Interviewer: The target is a bacterial 5-carboxymethyl-2-hydroxymuconate isomerase: MPHIVIEGPVSVEKFYQHFEVISRRQDDTIFKVKDVFINQEKDRVLLESIVVEDRILHVFYMVLTQQEMERVTVRLDPLTSPEKTAGVKRLIALIGHKLKSQHPDCRYSAHNLAGYLLP

The starting binder is a nanobody: QVQLQESGGGLVQAGGSLRLSCTVSGRTTGIVLDGWFRQAAGKGREFVAAMSWSSGSTYHTDSVKGRFTISKDSAKNTMYLQMNSLKPEDTAVYYCAHWPARNGGYDLENADNWGQGTQVTVSS

The two are predicted to dock like this:
Amino acid sequence: MPHIVIEGPVSVEKFYQHFEVISRRQDDTIFKVKDVFINQEKDRVLLESIVVEDRILHVFYMVLTQQEMERVTVRLDPLTSPEKTAGVKRLIALIGHKLKSQHPDCRYSAHNLAGYLLP
Amino acid sequence: QVQLQESGGGLVQAGGSLRLSCTVSGRTTGIVLDGWFRQAAGKGREFVAAMSWSSGSTYHTDSVKGRFTISKDSAKNTMYLQMNSLKPEDTAVYYCAHWPARNGGYDLENADNWGQGTQVTVSS
């Protein structure tokens, strides 16, 4: 399961409040995240995500979970079950990077995306 | 049972605009796509655009990107294709299409459900 853990003073609510639409093309792959949702307790954010590669459109949710004041995980929603393609992994890595960039005192503490993470 | 009904086709001069509508009934729960294909005379049916119904996120084929916009009105269960800067090569029968919820990816070369089609003719 592709995932990223970010530790430090990090907030899914801040990510939600400052979210900017993603729409980019890299090589022949399209990445889009237009819509973002937060729950009532403000500790989970859902991102409806699109990756288009090889004429296949992957539509899936990524889930950002606030697991304590100093820990956020970025994971795929298992109920949408996307194929774990290079494009899907790149988009997860991009979300982790955006979250980390919003929270400069944080670090990647765990992941299984070594070839995909952005500094 | 998913049913699709197109409207809005017609004759328009090159450089003009036209908006197609598609009413879709019977959508199931989950992530579904709605979209448009077109078929010019003597050619195969080709993908034009698709939209995730829940989020409104869209994807357009390169030949129409920047000129055509897919959108929705959720209250009316209606999807639209706004076609601007029309060219004679856009002349075709336009079909609205639906992909029900599924695991894995959505094949943009073929949809599961189809409307009857509406003719768009772009004159010089």

Where do they meet?

Designer: Mostly along the target's strands. Numbering each chain sequentially, the binder's CDR2 lies against target I30, K32, E48, I50 and V52, while CDR3 follows the target from R55 to V59. CDR1 reaches target Y61 and T80, and framework D62 forms a salt bridge with target R25. All structures and binding effects here are computed predictions, not measurements.

Interviewer: Each candidate mutates the incumbent, the best binder so far, and is compared with it. What comes of I31S with S57D?

Designer: Predicted binding is far weaker, and no reliable pose emerges. In CDR1, I31 rests against target V59, Y61 and T80, while S57 in CDR2 touches target I50. Serine gives up hydrophobic bulk and aspartate brings negative charge near target E48, so either could be responsible.

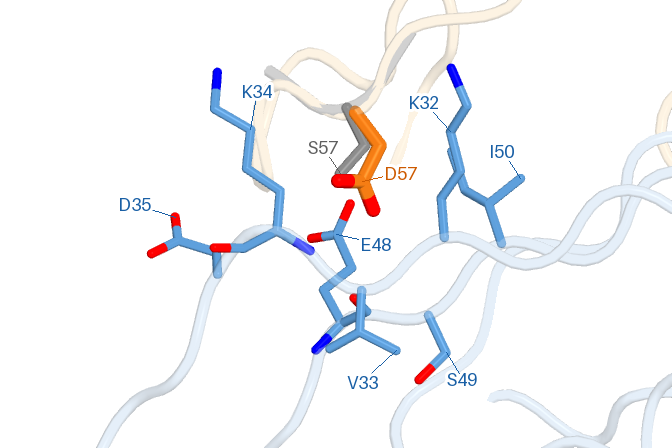
S57D, overlaid on the incumbent's pose near target K34, E48 and I50, with the old side chain gray, the new one orange and target residues blue. Only one of the repeated predictions is pictured each time, with dashes for its possible hydrogen bonds; only those that persist from model to model count as bonds in the text.

Interviewer: What about S54T and G56Y, both in CDR2?

Designer: Predicted affinity is about the same, so the incumbent stays. Threonine drops the hydrogen bond from S54 to target E48, and tyrosine merely grazes E48 where glycine grazed target K34. Binder S52 also loses its bond to E48, and I31 its contact with target Y61. These particular contacts seem dispensable.

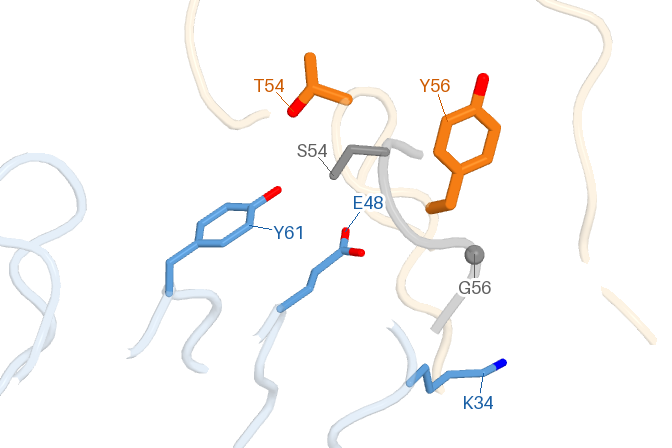
S54T and G56Y with target K34, E48 and Y61.

Interviewer: And two arginines, G56R and L108R?

Designer: This candidate is much less likely to bind, by the model, which cannot place it confidently. L108 in CDR3 makes a backbone hydrogen bond with target R55 and lies against R55 and L57. Arginine there would put like charges together, though G56R, near target K34, might do the same.

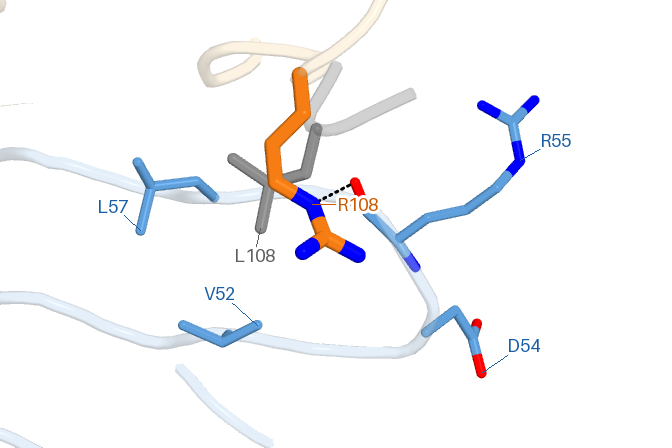
L108R beside target V52, R55 and L57.

Interviewer: How do T58Y and Y59M fare in CDR2?

Designer: The modelled interaction gets much weaker, with no dependable pose. T58 makes a backbone hydrogen bond to target K32, and Y59 covers target I30 and V52. A bulky ring at 58 might disturb that bond, or flexible methionine might cover the hydrophobic patch poorly.

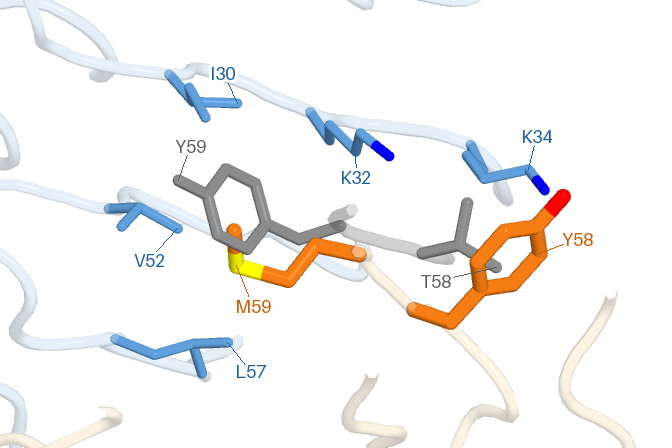
T58Y and Y59M with target I30, K32 and V52.

Interviewer: What happens with Y106W and E109R in CDR3?

Designer: Predicted affinity decreases sharply, and the placement becomes uncertain. Y106 pairs backbones with target L57 and rests on L57 and V59, where tryptophan may be too large. E109 forms a salt bridge with target R55, so arginine would turn attraction into repulsion.

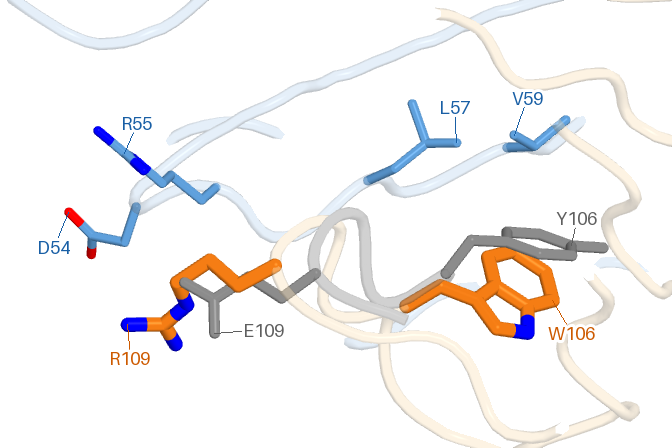
Y106W and E109R with target R55, L57 and V59.

Interviewer: Suppose S54T returns, alongside Y59E?

Designer: The pair is computed to be highly unfavorable, leaving no trustworthy pose. S54T is tolerated alongside G56Y despite losing the bond to target E48, so suspicion falls on Y59E. It would replace a ring with a charge against the nonpolar target residues I30 and V52.

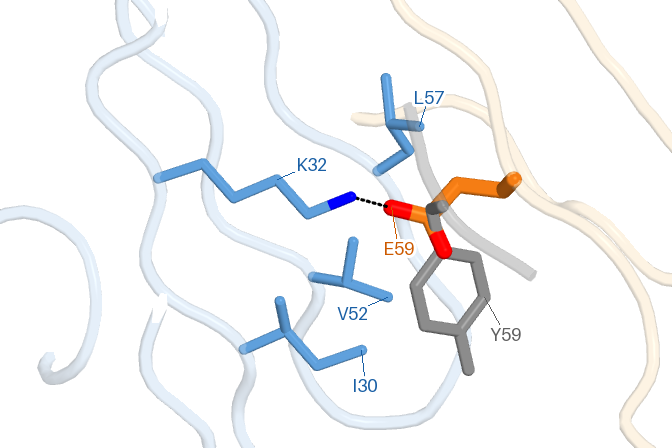
Y59E near target I30, V52 and L57.

Interviewer: What do the histidines S52H and S54H do in CDR2?

Designer: They leave predicted binding essentially unchanged and are not kept. Both serines' hydrogen bonds to target E48 disappear, as does that of S55, and I31 loses target V59 and Y61. However, H52 now leans on V59, binder S57 bonds to E48, and T58 gains a backbone bond to target K34. The gains apparently offset the losses.

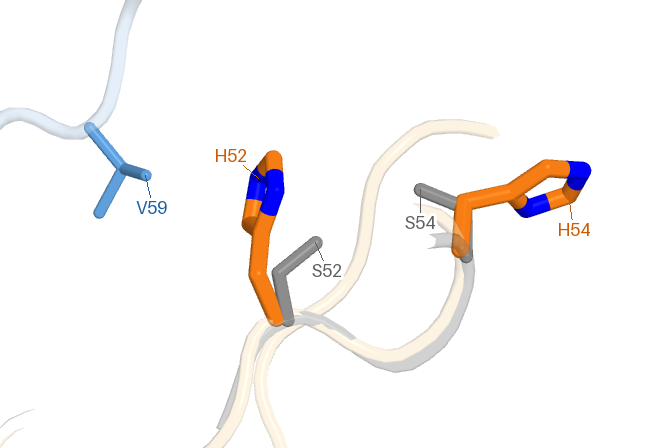
S52H and S54H beside target V59, with the incumbent overlaid on the candidate's pose.

Interviewer: How about G104I with D107V in CDR3?

Designer: Predicted binding is much weaker, without a credible pose. G104 has no consistent target contact, and D107 lies against target I56. Contacts alone don't explain this, although two beta-branched residues could restrict the shapes the loop can adopt.

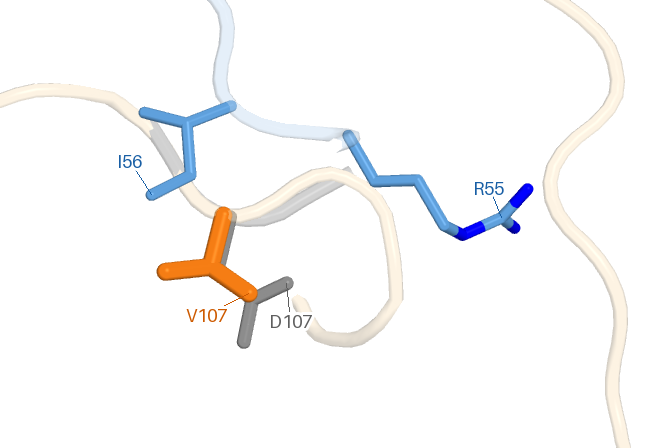
D107V beside target R55 and I56.

Interviewer: And R102S with E109D, in the same loop?

Designer: Predicted affinity increases, making this the new incumbent. Position 102 has no lasting target contact either way, and the shorter D109 preserves the packing and salt bridge with target R55. Elsewhere, N103 gains a backbone hydrogen bond with target E83, Y59 reaches target L57, and S57 replaces S54 in bonding to target E48. The loops may settle better, but neither mutation can be credited alone.

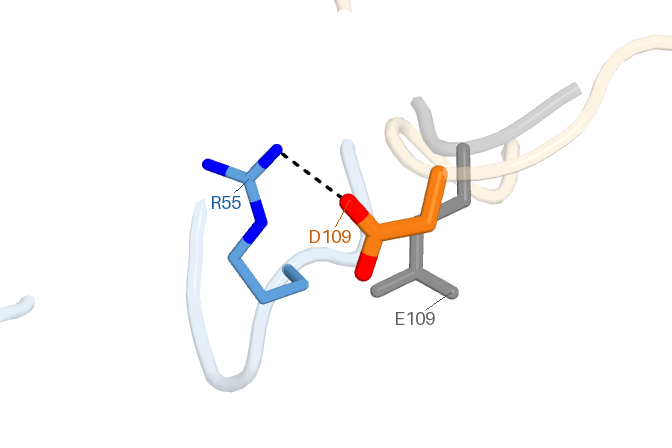
E109D beside target R55.

Interviewer: With those carried forward, what about Y106L and L108Y?

Designer: The modelled interaction gets far weaker, and no convincing pose remains. In the incumbent, both positions pair backbones with the target, at L57 and R55 respectively, and both side chains touch target L57. Swapping them preserves composition, which suggests that shape at each position matters beyond overall hydrophobicity.

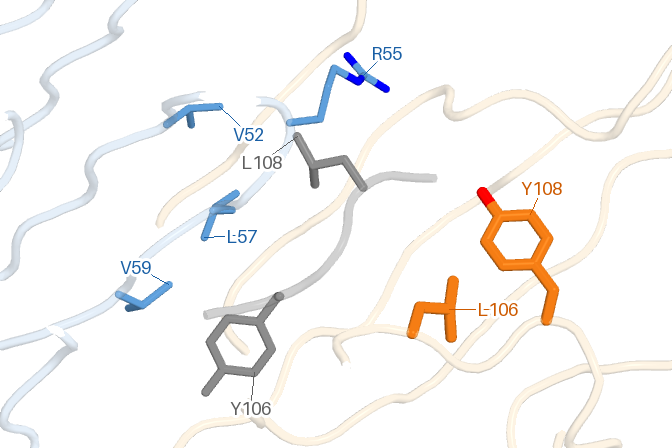
Y106L and L108Y, overlaid on the incumbent's pose near target R55, L57 and V59.

Interviewer: What is the effect of I31G and G105V?

Designer: By the model, this candidate is far less likely to bind, and its pose is unresolved. Glycine removes the side chain that meets target V59, Y61 and T80. Valine adds a branch where G105 in CDR3 skims target I56, L57 and H58. Both candidates that shrink I31 fare badly, though each carries a second mutation.

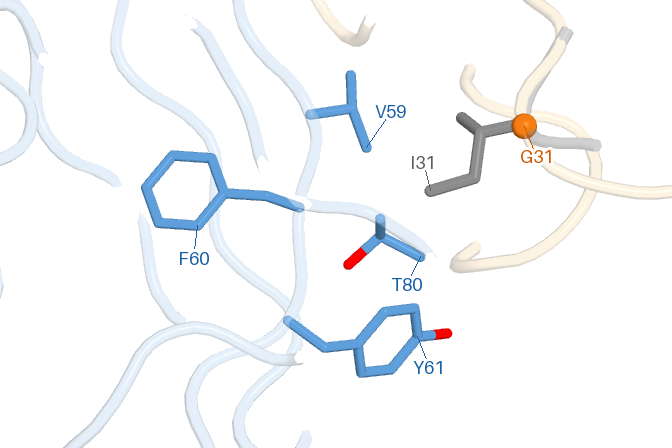
I31G, overlaid on the incumbent's pose near target V59, Y61 and T80.

Interviewer: How do P100E and Y106F compare, both in CDR3?

Designer: Predicted affinity holds roughly level, so the incumbent remains. Neither residue at 100 engages the target consistently, and S57 loses its bond to target E48. F106 retains tyrosine's backbone bond with target L57 and its packing against L57 and V59, so the hydroxyl looks unnecessary.

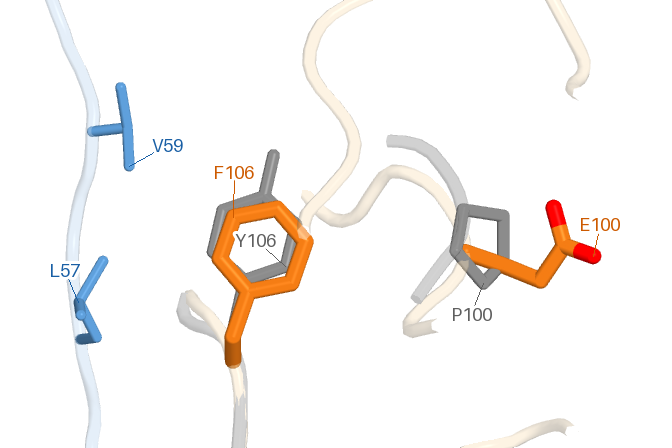
P100E and Y106F with target L57 and V59.

Interviewer: And Y106F paired with S52V?

Designer: Predicted binding is stronger, and both mutations enter the incumbent. Binder S52 by now only brushes target V59, whereas valine packs against it. F106 again preserves the ring's contacts, while S55 loses its packing against target E48. Better hydrophobic cover of V59 is a plausible reason, though S52V is not tested alone.

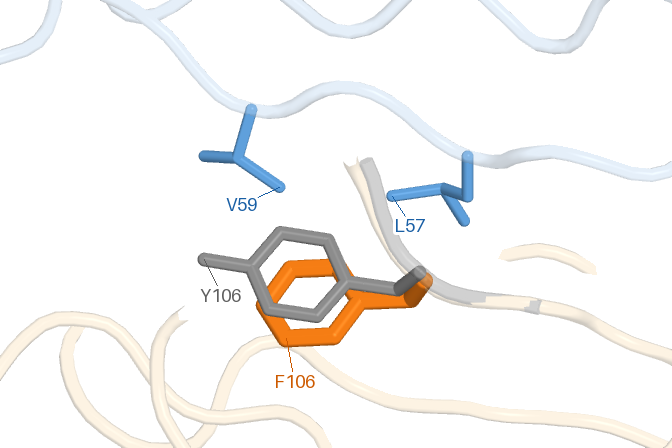
Y106F against target L57 and V59.

Interviewer: What follows from S57L and D109E?

Designer: The combination is computed to be unfavorable and is dropped. Leucine touches target K34, E48 and I50 but sacrifices serine's hydrogen bond to E48. E109 keeps the salt bridge with target R55, while Y59 loses target L57. Placing a nonpolar group against charges may cost something, as may undoing E109D.

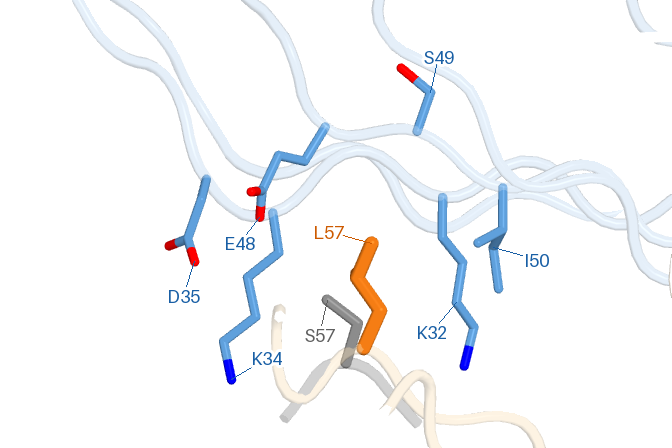
S57L among target K34, E48 and I50.

Interviewer: What if S57D comes with Y59I?

Designer: The modelled interaction is about as strong as before, and the incumbent stands. Binder D57 trades the hydrogen bond to target E48 for a nearby like charge, but touches target I50. I59 keeps target V52 and L57 while losing I30. This tolerance hints that I31S is the larger problem in the first candidate, although the surrounding sequence differs.

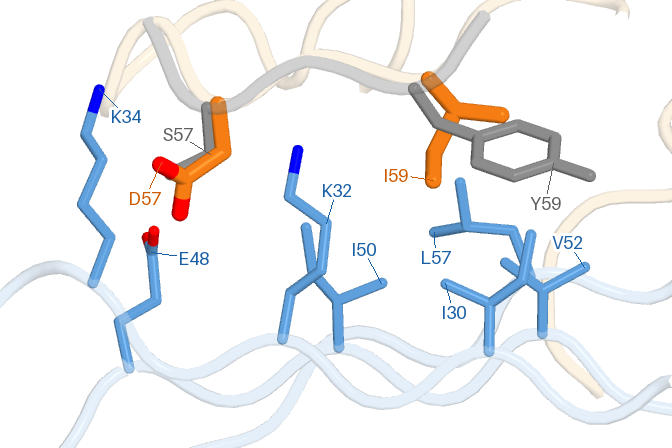
S57D and Y59I with target I30, E48, I50, V52 and L57.

Interviewer: Where do S55I and L108D lead?

Designer: Predicted affinity decreases steeply, and the model settles on no pose. Isoleucine cannot reproduce the side-chain hydrogen bond from S55 in CDR2 to target E48. Aspartate at 108 might seem suited to target R55, but it would remove leucine's hydrophobic contact with target L57. Either loss could matter.

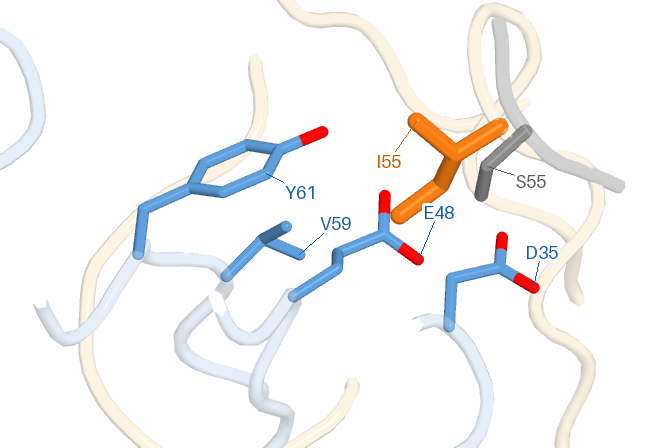
S55I, overlaid on the incumbent's pose near target D35, E48 and Y61.

Interviewer: What about replacing two CDR3 glycines, with G104M and G105Y?

Designer: Predicted binding is far weaker. The glycines only skim the target, whereas M104 bonds to the backbone of target V59 and touches T80, and Y105 rests on target I56 and H58. Meanwhile, S57 loses its bond to target E48, and Y59 loses target L57. These contacts hardly explain so large a drop; loop strain is one possibility.

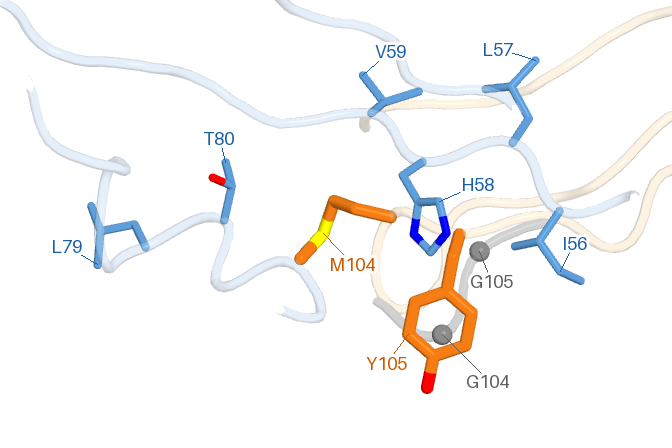
G104M and G105Y with target I56, H58, V59 and T80, the incumbent overlaid on the candidate's pose.

Interviewer: And S54R with G105R?

Designer: The modelled interaction gets stronger, so this becomes the incumbent. Where S54 has no stable contact, R54 forms a salt bridge with target E48 and a hydrogen bond to target Y61. R105 goes beyond glycine's glancing contacts, lying along target I56 and forming a salt bridge with target E83. G104 also gains a backbone bond with target V59. Matching both acidic residues probably helps, though the arginines' shares are unknown.

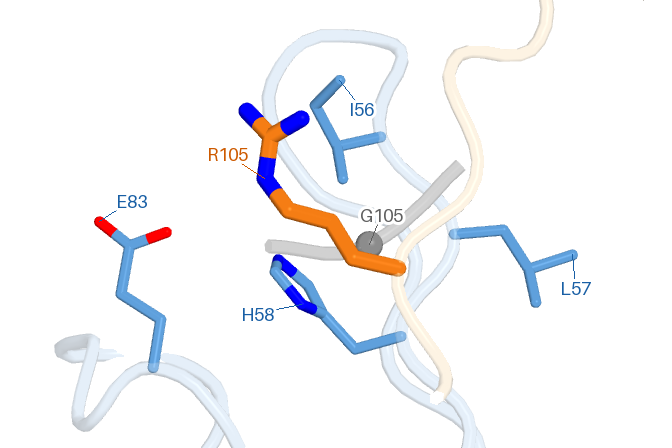
G105R with target I56, H58 and E83.

Interviewer: Which design comes out best overall?

Designer: That one, carrying S52V, S54R, R102S, G105R, Y106F and E109D. Its predicted binding is far stronger than the starting binder's, and its interface is modelled with confidence.

Its sequence is: QVQLQESGGGLVQAGGSLRLSCTVSGRTTGIVLDGWFRQAAGKGREFVAAMVWRSGSTYHTDSVKGRFTISKDSAKNTMYLQMNSLKPEDTAVYYCAHWPASNGRFDLDNADNWGQGTQVTVSS

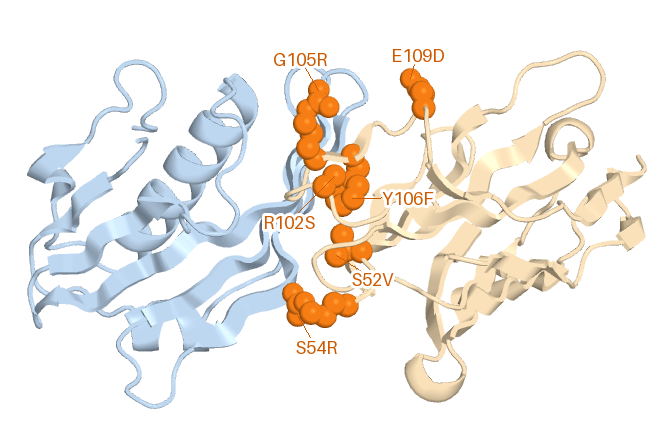
The final complex, with the target pale blue, the binder pale orange and side chains that differ from the start as orange spheres.

Interviewer: So what does this target want from a binder?

Designer: The predictions favor a CDR3 whose backbone pairs with target V59, L57 and R55 through binder positions 104, 106 and 108, with glycine at 104, phenylalanine or tyrosine at 106, and leucine at 108. They also favor hydrophobic cover: I31 against target V59, and tyrosine or isoleucine at 59 against target V52. Valine at binder 52 accompanies a gain, although its packing on V59 is not evident in the final model.

Around that core, they favor complementary charges: R54 for target E48, R105 for target E83, and D109 and D62 for target R55 and R25. Binder S55 and S57 supply hydrogen bonds to E48, and T58 a backbone bond to target K32.

They argue against shrinking I31, putting charge at 59 or 108, reversing the charge at 109, or placing large or branched hydrophobic residues at 104 and 105. Because every mutation comes paired with another, these cautions are inferences, and extra contacts alone do not guarantee stronger predicted binding.